Antibody Fv mutants against a phage-related protein from Methanobrevibacter

The target, a phage-related protein from Methanobrevibacter: MSNNYLPKKLEIKYSHQIDGTKSIKLLNGTLLVNNPNPELIDINQIDEEKWIEFWDAVEKIGLWDLEEVYESCTLDGGFTWKIEIEYGNREINSYGANMEPKIIMGDKVYSVLEELYKSIEELISLD

The starting Fv, with VH and VL each numbered sequentially: VH: QVQLVQSGAEVKKPGSSVKVSCKASGGSLGAHVVNWVRQAPGQGLEWMGGIILIFDTINYAQKFQGRVTITADKSTSTAYMELSSLRSEDTAVYYCARRSLIVGAVHPRKEVWGQGTTVTVSS VL: QSVLTQPPSASGTPGQRVTISCSGSSSIMDSSDINWYQQLPGTAPKLLIYDNNKRASGVPDRFSGSKSGTSASLAISGLQSEDEADYYCAATNGDTFPEVFGGGIKLTVL

All structures and outcomes here come from computational prediction, and none is measured.

1. Is VH R98Y with G104W bad news for binding? Yes, predicted binding suffers, and the starting Fv remains the current lead. VH R98 forms a salt bridge with target D65, while VH G104 only brushes target Y70, E71 and M99. The mutant gives up that positive charge and adds a bulky ring, but it cannot be placed reliably on the target, and neither mutation can be blamed alone.

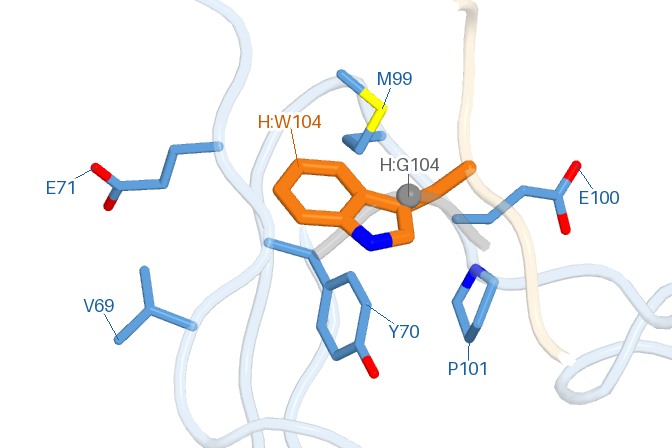
VH G104W near target Y70, E71 and M99, with the old residue in gray, the new in orange and target residues in blue. Dashes in these pictures mark polar contacts in a single prediction; the text goes by what most predictions agree on, which may be fewer bonds.

2. Should VH G104L be considered a downgrade from the current lead? Yes, it is a predicted downgrade and is dropped. Glycine lies lightly against target Y70, E71 and M99, whereas leucine leaves the Fv without a dependable binding mode. Leucine's shape may suit this spot in CDR-H3 poorly, though no contacts are available to confirm that.

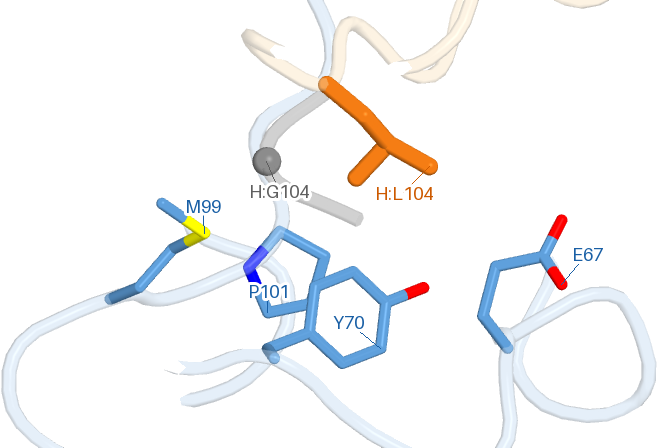
VH G104L beside target E67, Y70, M99 and P101.

3. Does VH F55M enhance binding to the target? No, predicted binding is essentially unaltered, so F55 stays. In CDR-H2, its ring rests against target I103, M105 and Y110, of which methionine keeps only M105. VH I54 and L101 also pick up target M105 as VH I52 lets go, so this hydrophobic patch may compensate by repacking.

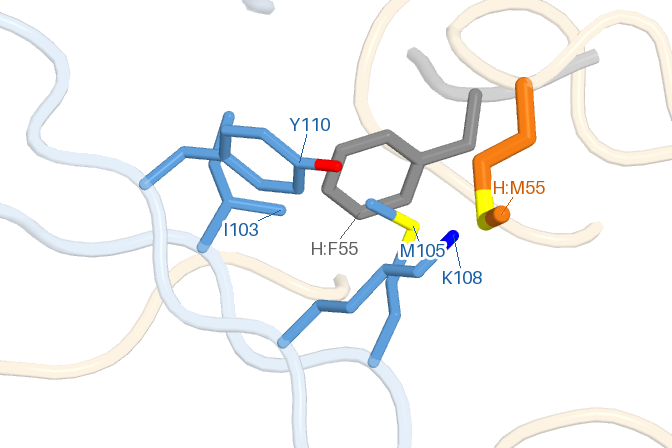
VH F55M with target I103, M105, K108 and Y110.

4. For VH R98N, in which direction does binding move, if any? Predicted binding shows no real shift, and the current lead stands. This CDR-H3 arginine pairs with target D65, while the shorter, neutral asparagine makes no lasting contact with the target. The salt bridge therefore appears dispensable in this setting.

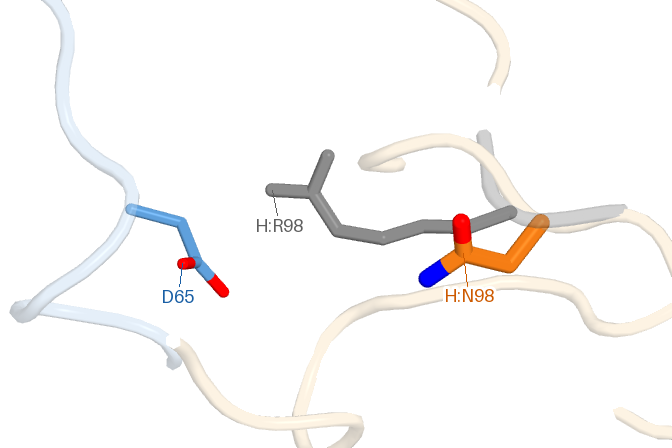
VH R98N and target D65.

5. Does VH H32W spell trouble for binding? No, the prediction is neutral, and H32 is retained. The CDR-H1 histidine only grazes target G62, whereas tryptophan lies against target D65 and hydrogen-bonds to it. Added contact evidently need not bring an advantage, perhaps because covering a charged group also costs it favorable contact with water.

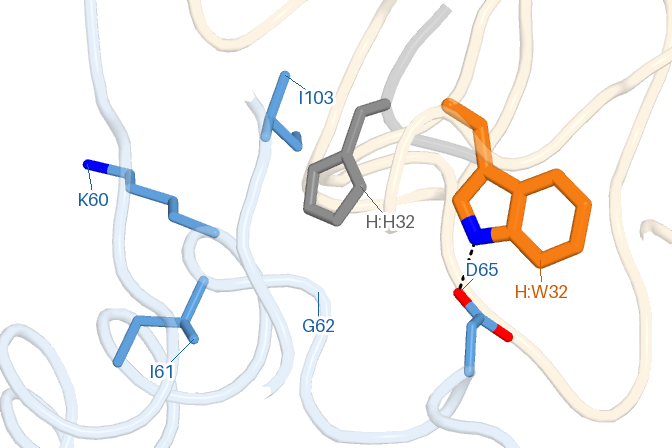
VH H32W near target K60, I61, G62 and D65.

6. Is VH S28N with I102L a step down from the current lead? Yes, it is a computed step down, and both are discarded. Beforehand, VH S28 hydrogen-bonds to target D65, and VH I102 nestles among target L66, P101, I103 and V112. The mutant has no trustworthy docked structure. Both mutations preserve general character but alter shape, and either could be responsible.

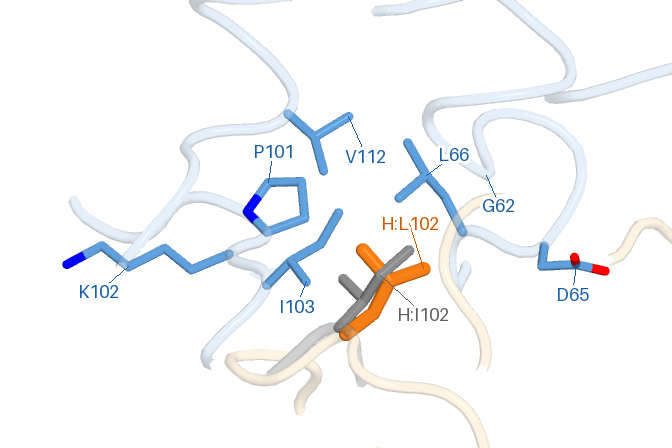
VH I102L among target L66, P101, I103 and V112.

7. Does VH I102R strengthen binding? No, it reduces predicted binding, so isoleucine stays. Its nonpolar side chain fits against target L66, P101, I103 and V112, and with arginine no convincing complex emerges. A long, charged side chain is probably a poor match for that hydrophobic cluster.

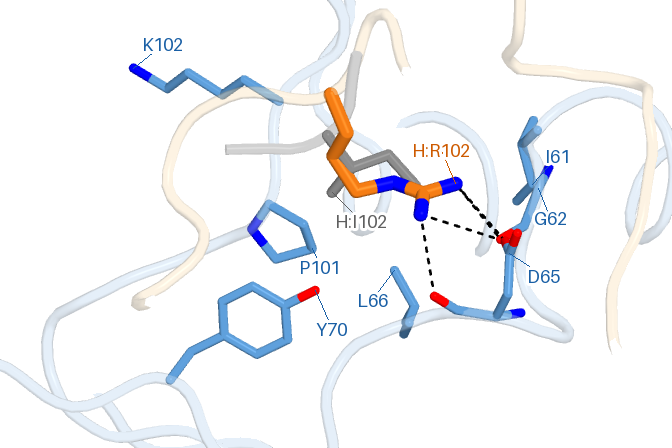
VH I102R near target G62, D65, L66 and P101.

8. Which way, if at all, does VH G104I shift binding? Neither way appreciably in the prediction, so glycine is kept. Isoleucine turns glancing contact with target Y70 and M99 into real packing. In the framework, VH K74 reaches target D56 and VH S77 hydrogen-bonds to target R90. However, VH I102 loses its packing with target L66, as does VH V103 with target K102, which may cancel the gains.

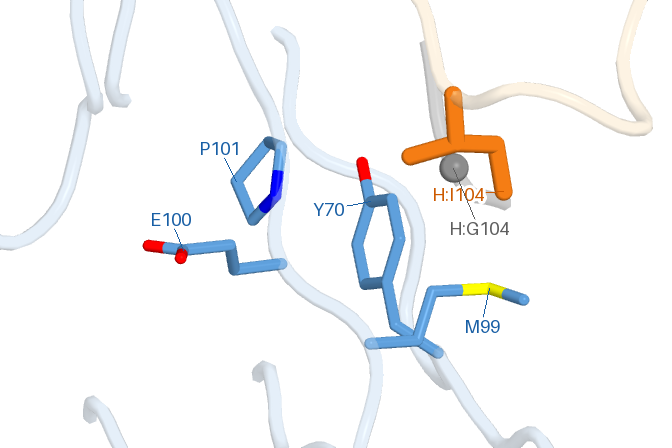
VH G104I beside target Y70, M99, E100 and P101.

9. Is VH V103I bad news for binding? No, good news: predicted binding rises, and this mutant becomes the current lead. Both CDR-H3 residues form a main-chain hydrogen bond with the backbone of target K102 and lean on target K102 and I104. The extra carbon may fill the space better, but the unchanged contacts do not themselves explain the gain.

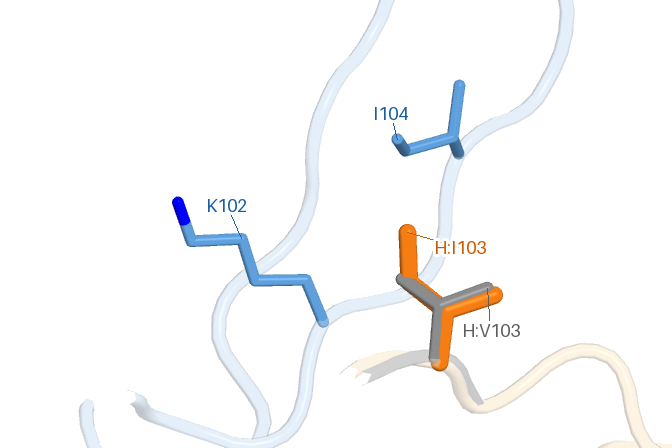
VH V103I with target K102 and I104.

10. Should VH I103G count as a downgrade from the current lead? Yes, the prediction marks it down, and isoleucine remains. Glycine keeps the backbone bond to target K102 but has no side chain to lay against target K102 and I104. Nearby, VH I102 slips off target P101 and I103, and VH A105 off target E67. New backbone bonds, from VH A31 to target K60 and VH L101 to target I104, apparently cannot replace the lost packing.

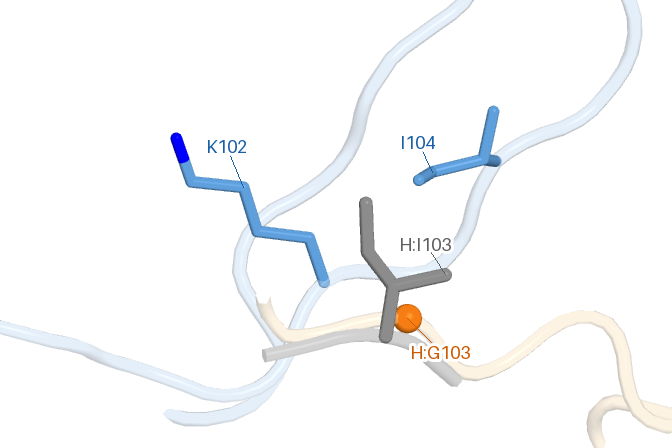
VH I103G with target K102 and I104.

11. Does VH I102L with A105Y enhance binding? No, computed binding falls, and neither is carried forward. In the current lead, VH I102 contacts target G62, L66, P101 and I103, while VH A105 meets target E67 and Y70. The mutant's placement is too uncertain to interpret. I102L has now appeared in two unfavorable pairs, which casts suspicion on leucine without isolating its effect.

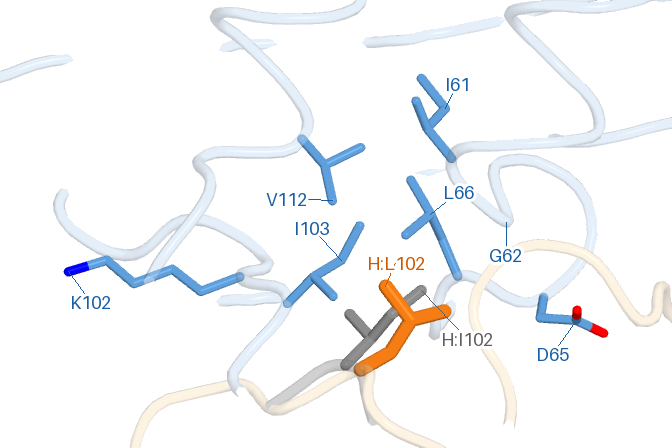
VH I102L near target G62, L66, I103 and V112.

12. For VH A31Y with T57W, what is the direction of any change? Downward: predicted binding deteriorates, and the current lead holds. The small VH A31 sits against target I103, whereas VH T57 has no consistent partner. No reliable complex is obtained with both aromatics present. Crowding at VH position 31 is plausible, but the tryptophan could also be at fault.

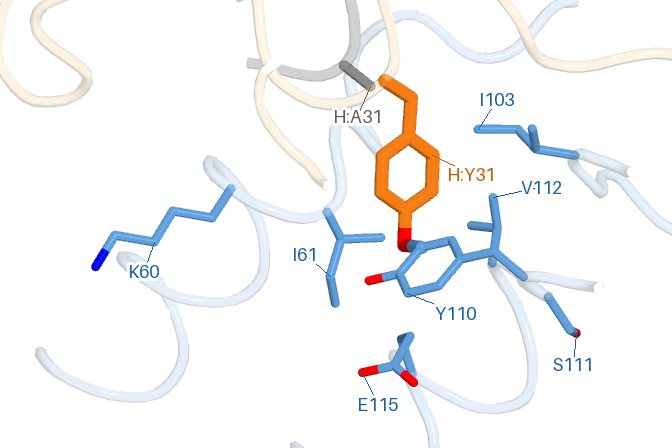
VH A31Y near target K60, I61, I103 and Y110.

13. Does VH I54F spell trouble for binding? No, predicted binding rises greatly, making this the current lead. In CDR-H2, isoleucine only skims target K60, I61 and I103, while phenylalanine settles against target I61, I103, Y110 and E115. The broad ring probably fills a largely hydrophobic hollow. CDR-H1 also gains backbone hydrogen bonds, from VH L29 to target E59 and VH A31 to target K60, although CDR-H3 gives up packing with target P101, K102 and I103.

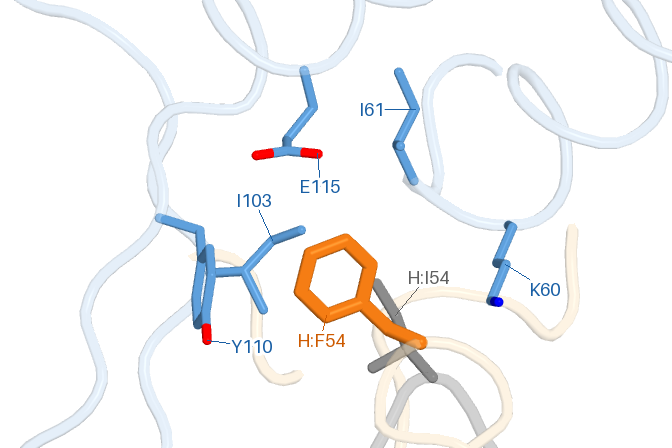
VH I54F among target K60, I61, I103, Y110 and E115.

14. Is VH F54Y a step down from the current lead? Yes, it is a predicted step down, so phenylalanine stays. Tyrosine still meets target I61, I103 and Y110 but trades E115 for K60. The salt bridge from VH D56 to target K60 disappears, as do the contacts of VH L29 and K74 with target E59, though VH I102 regains target P101. Accommodating the polar hydroxyl may disturb the neighboring interactions.

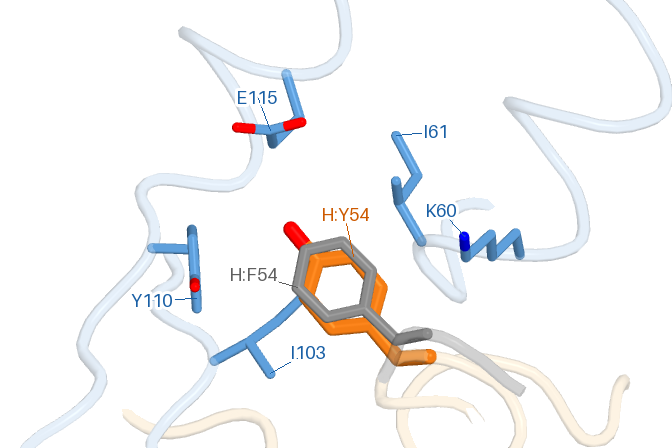
VH F54Y among target K60, I61, I103, Y110 and E115.

15. Does VH I103V with A105K strengthen binding? Yes, it enhances predicted binding, and both enter the current lead. The restored valine keeps the backbone bond to target K102 and the packing with target I104. At VH position 105, alanine's contact with target E67 gives way to lysine lying along target M99, with no salt bridge seen. VH G30 also gains a backbone bond to target E59. Lysine's long hydrocarbon stem may help, but its contribution is not isolated.

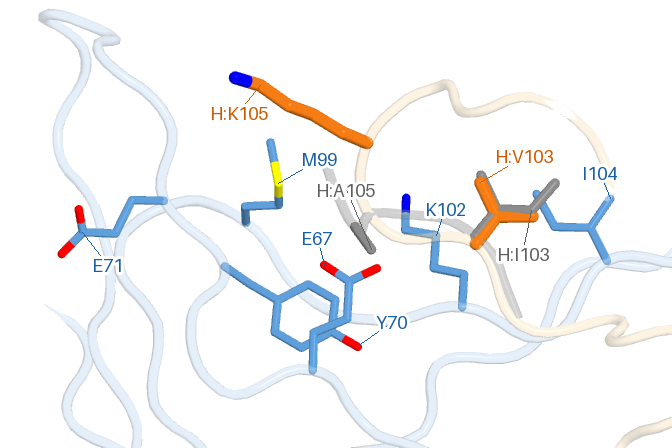
VH I103V and A105K with target E67, Y70, M99, K102 and I104.

16. Should VH I52V be considered a downgrade from the current lead? No, it is essentially a lateral move in the prediction, and I52 is kept. This CDR-H2 isoleucine hardly reaches target M105, while valine, though smaller, sits more firmly against it. Either branched hydrophobic residue seems adequate here.

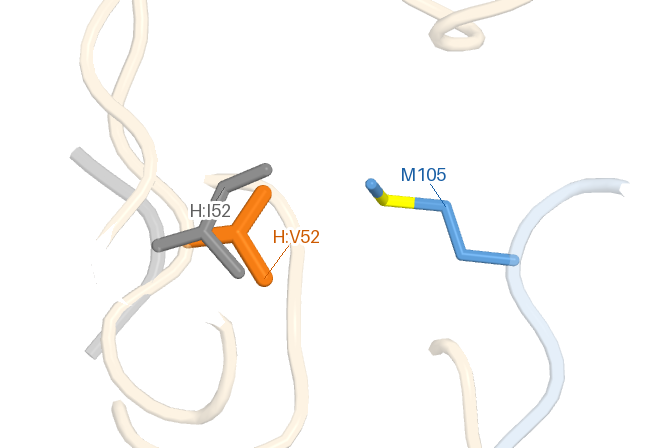
VH I52V beside target M105.

17. For VH L29H, in which direction does binding move, if any? Sharply downward in the prediction, so leucine is retained. VH L29 hydrogen-bonds to target E59 through its backbone, and the mutant finds no credible binding mode. Histidine has the same backbone, so that contact does not explain the loss. The leucine side chain may instead hold CDR-H1 in shape.

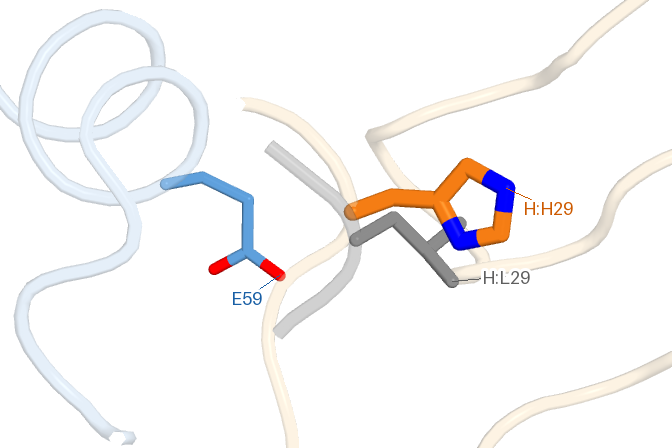
VH L29H and target E59.

The best design overall is mutant 15, which differs from the start by VH I54F and A105K and has a confidently modelled interface with far better predicted binding: VH: QVQLVQSGAEVKKPGSSVKVSCKASGGSLGAHVVNWVRQAPGQGLEWMGGIILFFDTINYAQKFQGRVTITADKSTSTAYMELSSLRSEDTAVYYCARRSLIVGKVHPRKEVWGQGTTVTVSS VL: QSVLTQPPSASGTPGQRVTISCSGSSSIMDSSDINWYQQLPGTAPKLLIYDNNKRASGVPDRFSGSKSGTSASLAISGLQSEDEADYYCAATNGDTFPEVFGGGIKLTVL

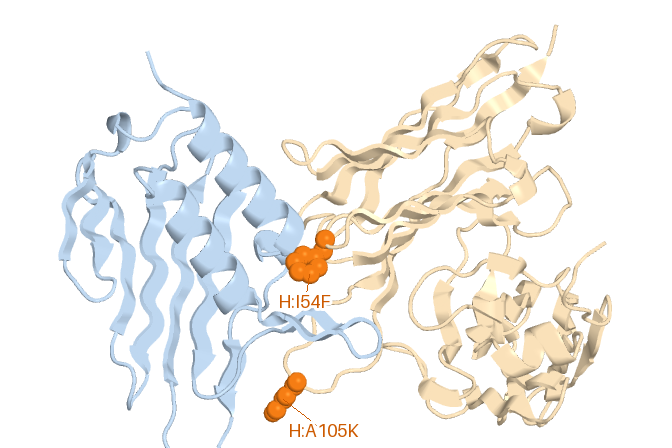
The whole final complex, with the target in pale blue, the Fv in pale orange and VH F54 and K105 as orange spheres.

Against this target, the predictions favor an interface carried almost entirely by VH, with VL T96 adding contact to target M105. The clearest preference is for phenylalanine at VH 54, against target I61, I103, Y110 and E115. Its hydrophobic neighbors are more forgiving: VH 55 accepts phenylalanine or methionine, and VH 52 isoleucine or valine.

In CDR-H3, they favor isoleucine at VH 102 beside target L66, and valine or isoleucine at VH 103 to cover target I104 while the backbone pairs with target K102. Lysine at VH 105 does well alongside VH V103. In CDR-H1, they support keeping VH S28, L29, G30 and A31, a stretch that hydrogen-bonds to target E59, K60 and D65, mostly through its backbone.

The predictions argue against histidine at VH 29 above all, and also tyrosine at VH 54, arginine at VH 102, glycine at VH 103 and leucine at VH 104. VH S28N, A31Y, T57W, R98Y, I102L, G104W and A105Y are disfavored only as members of pairs, so their individual effects remain uncertain.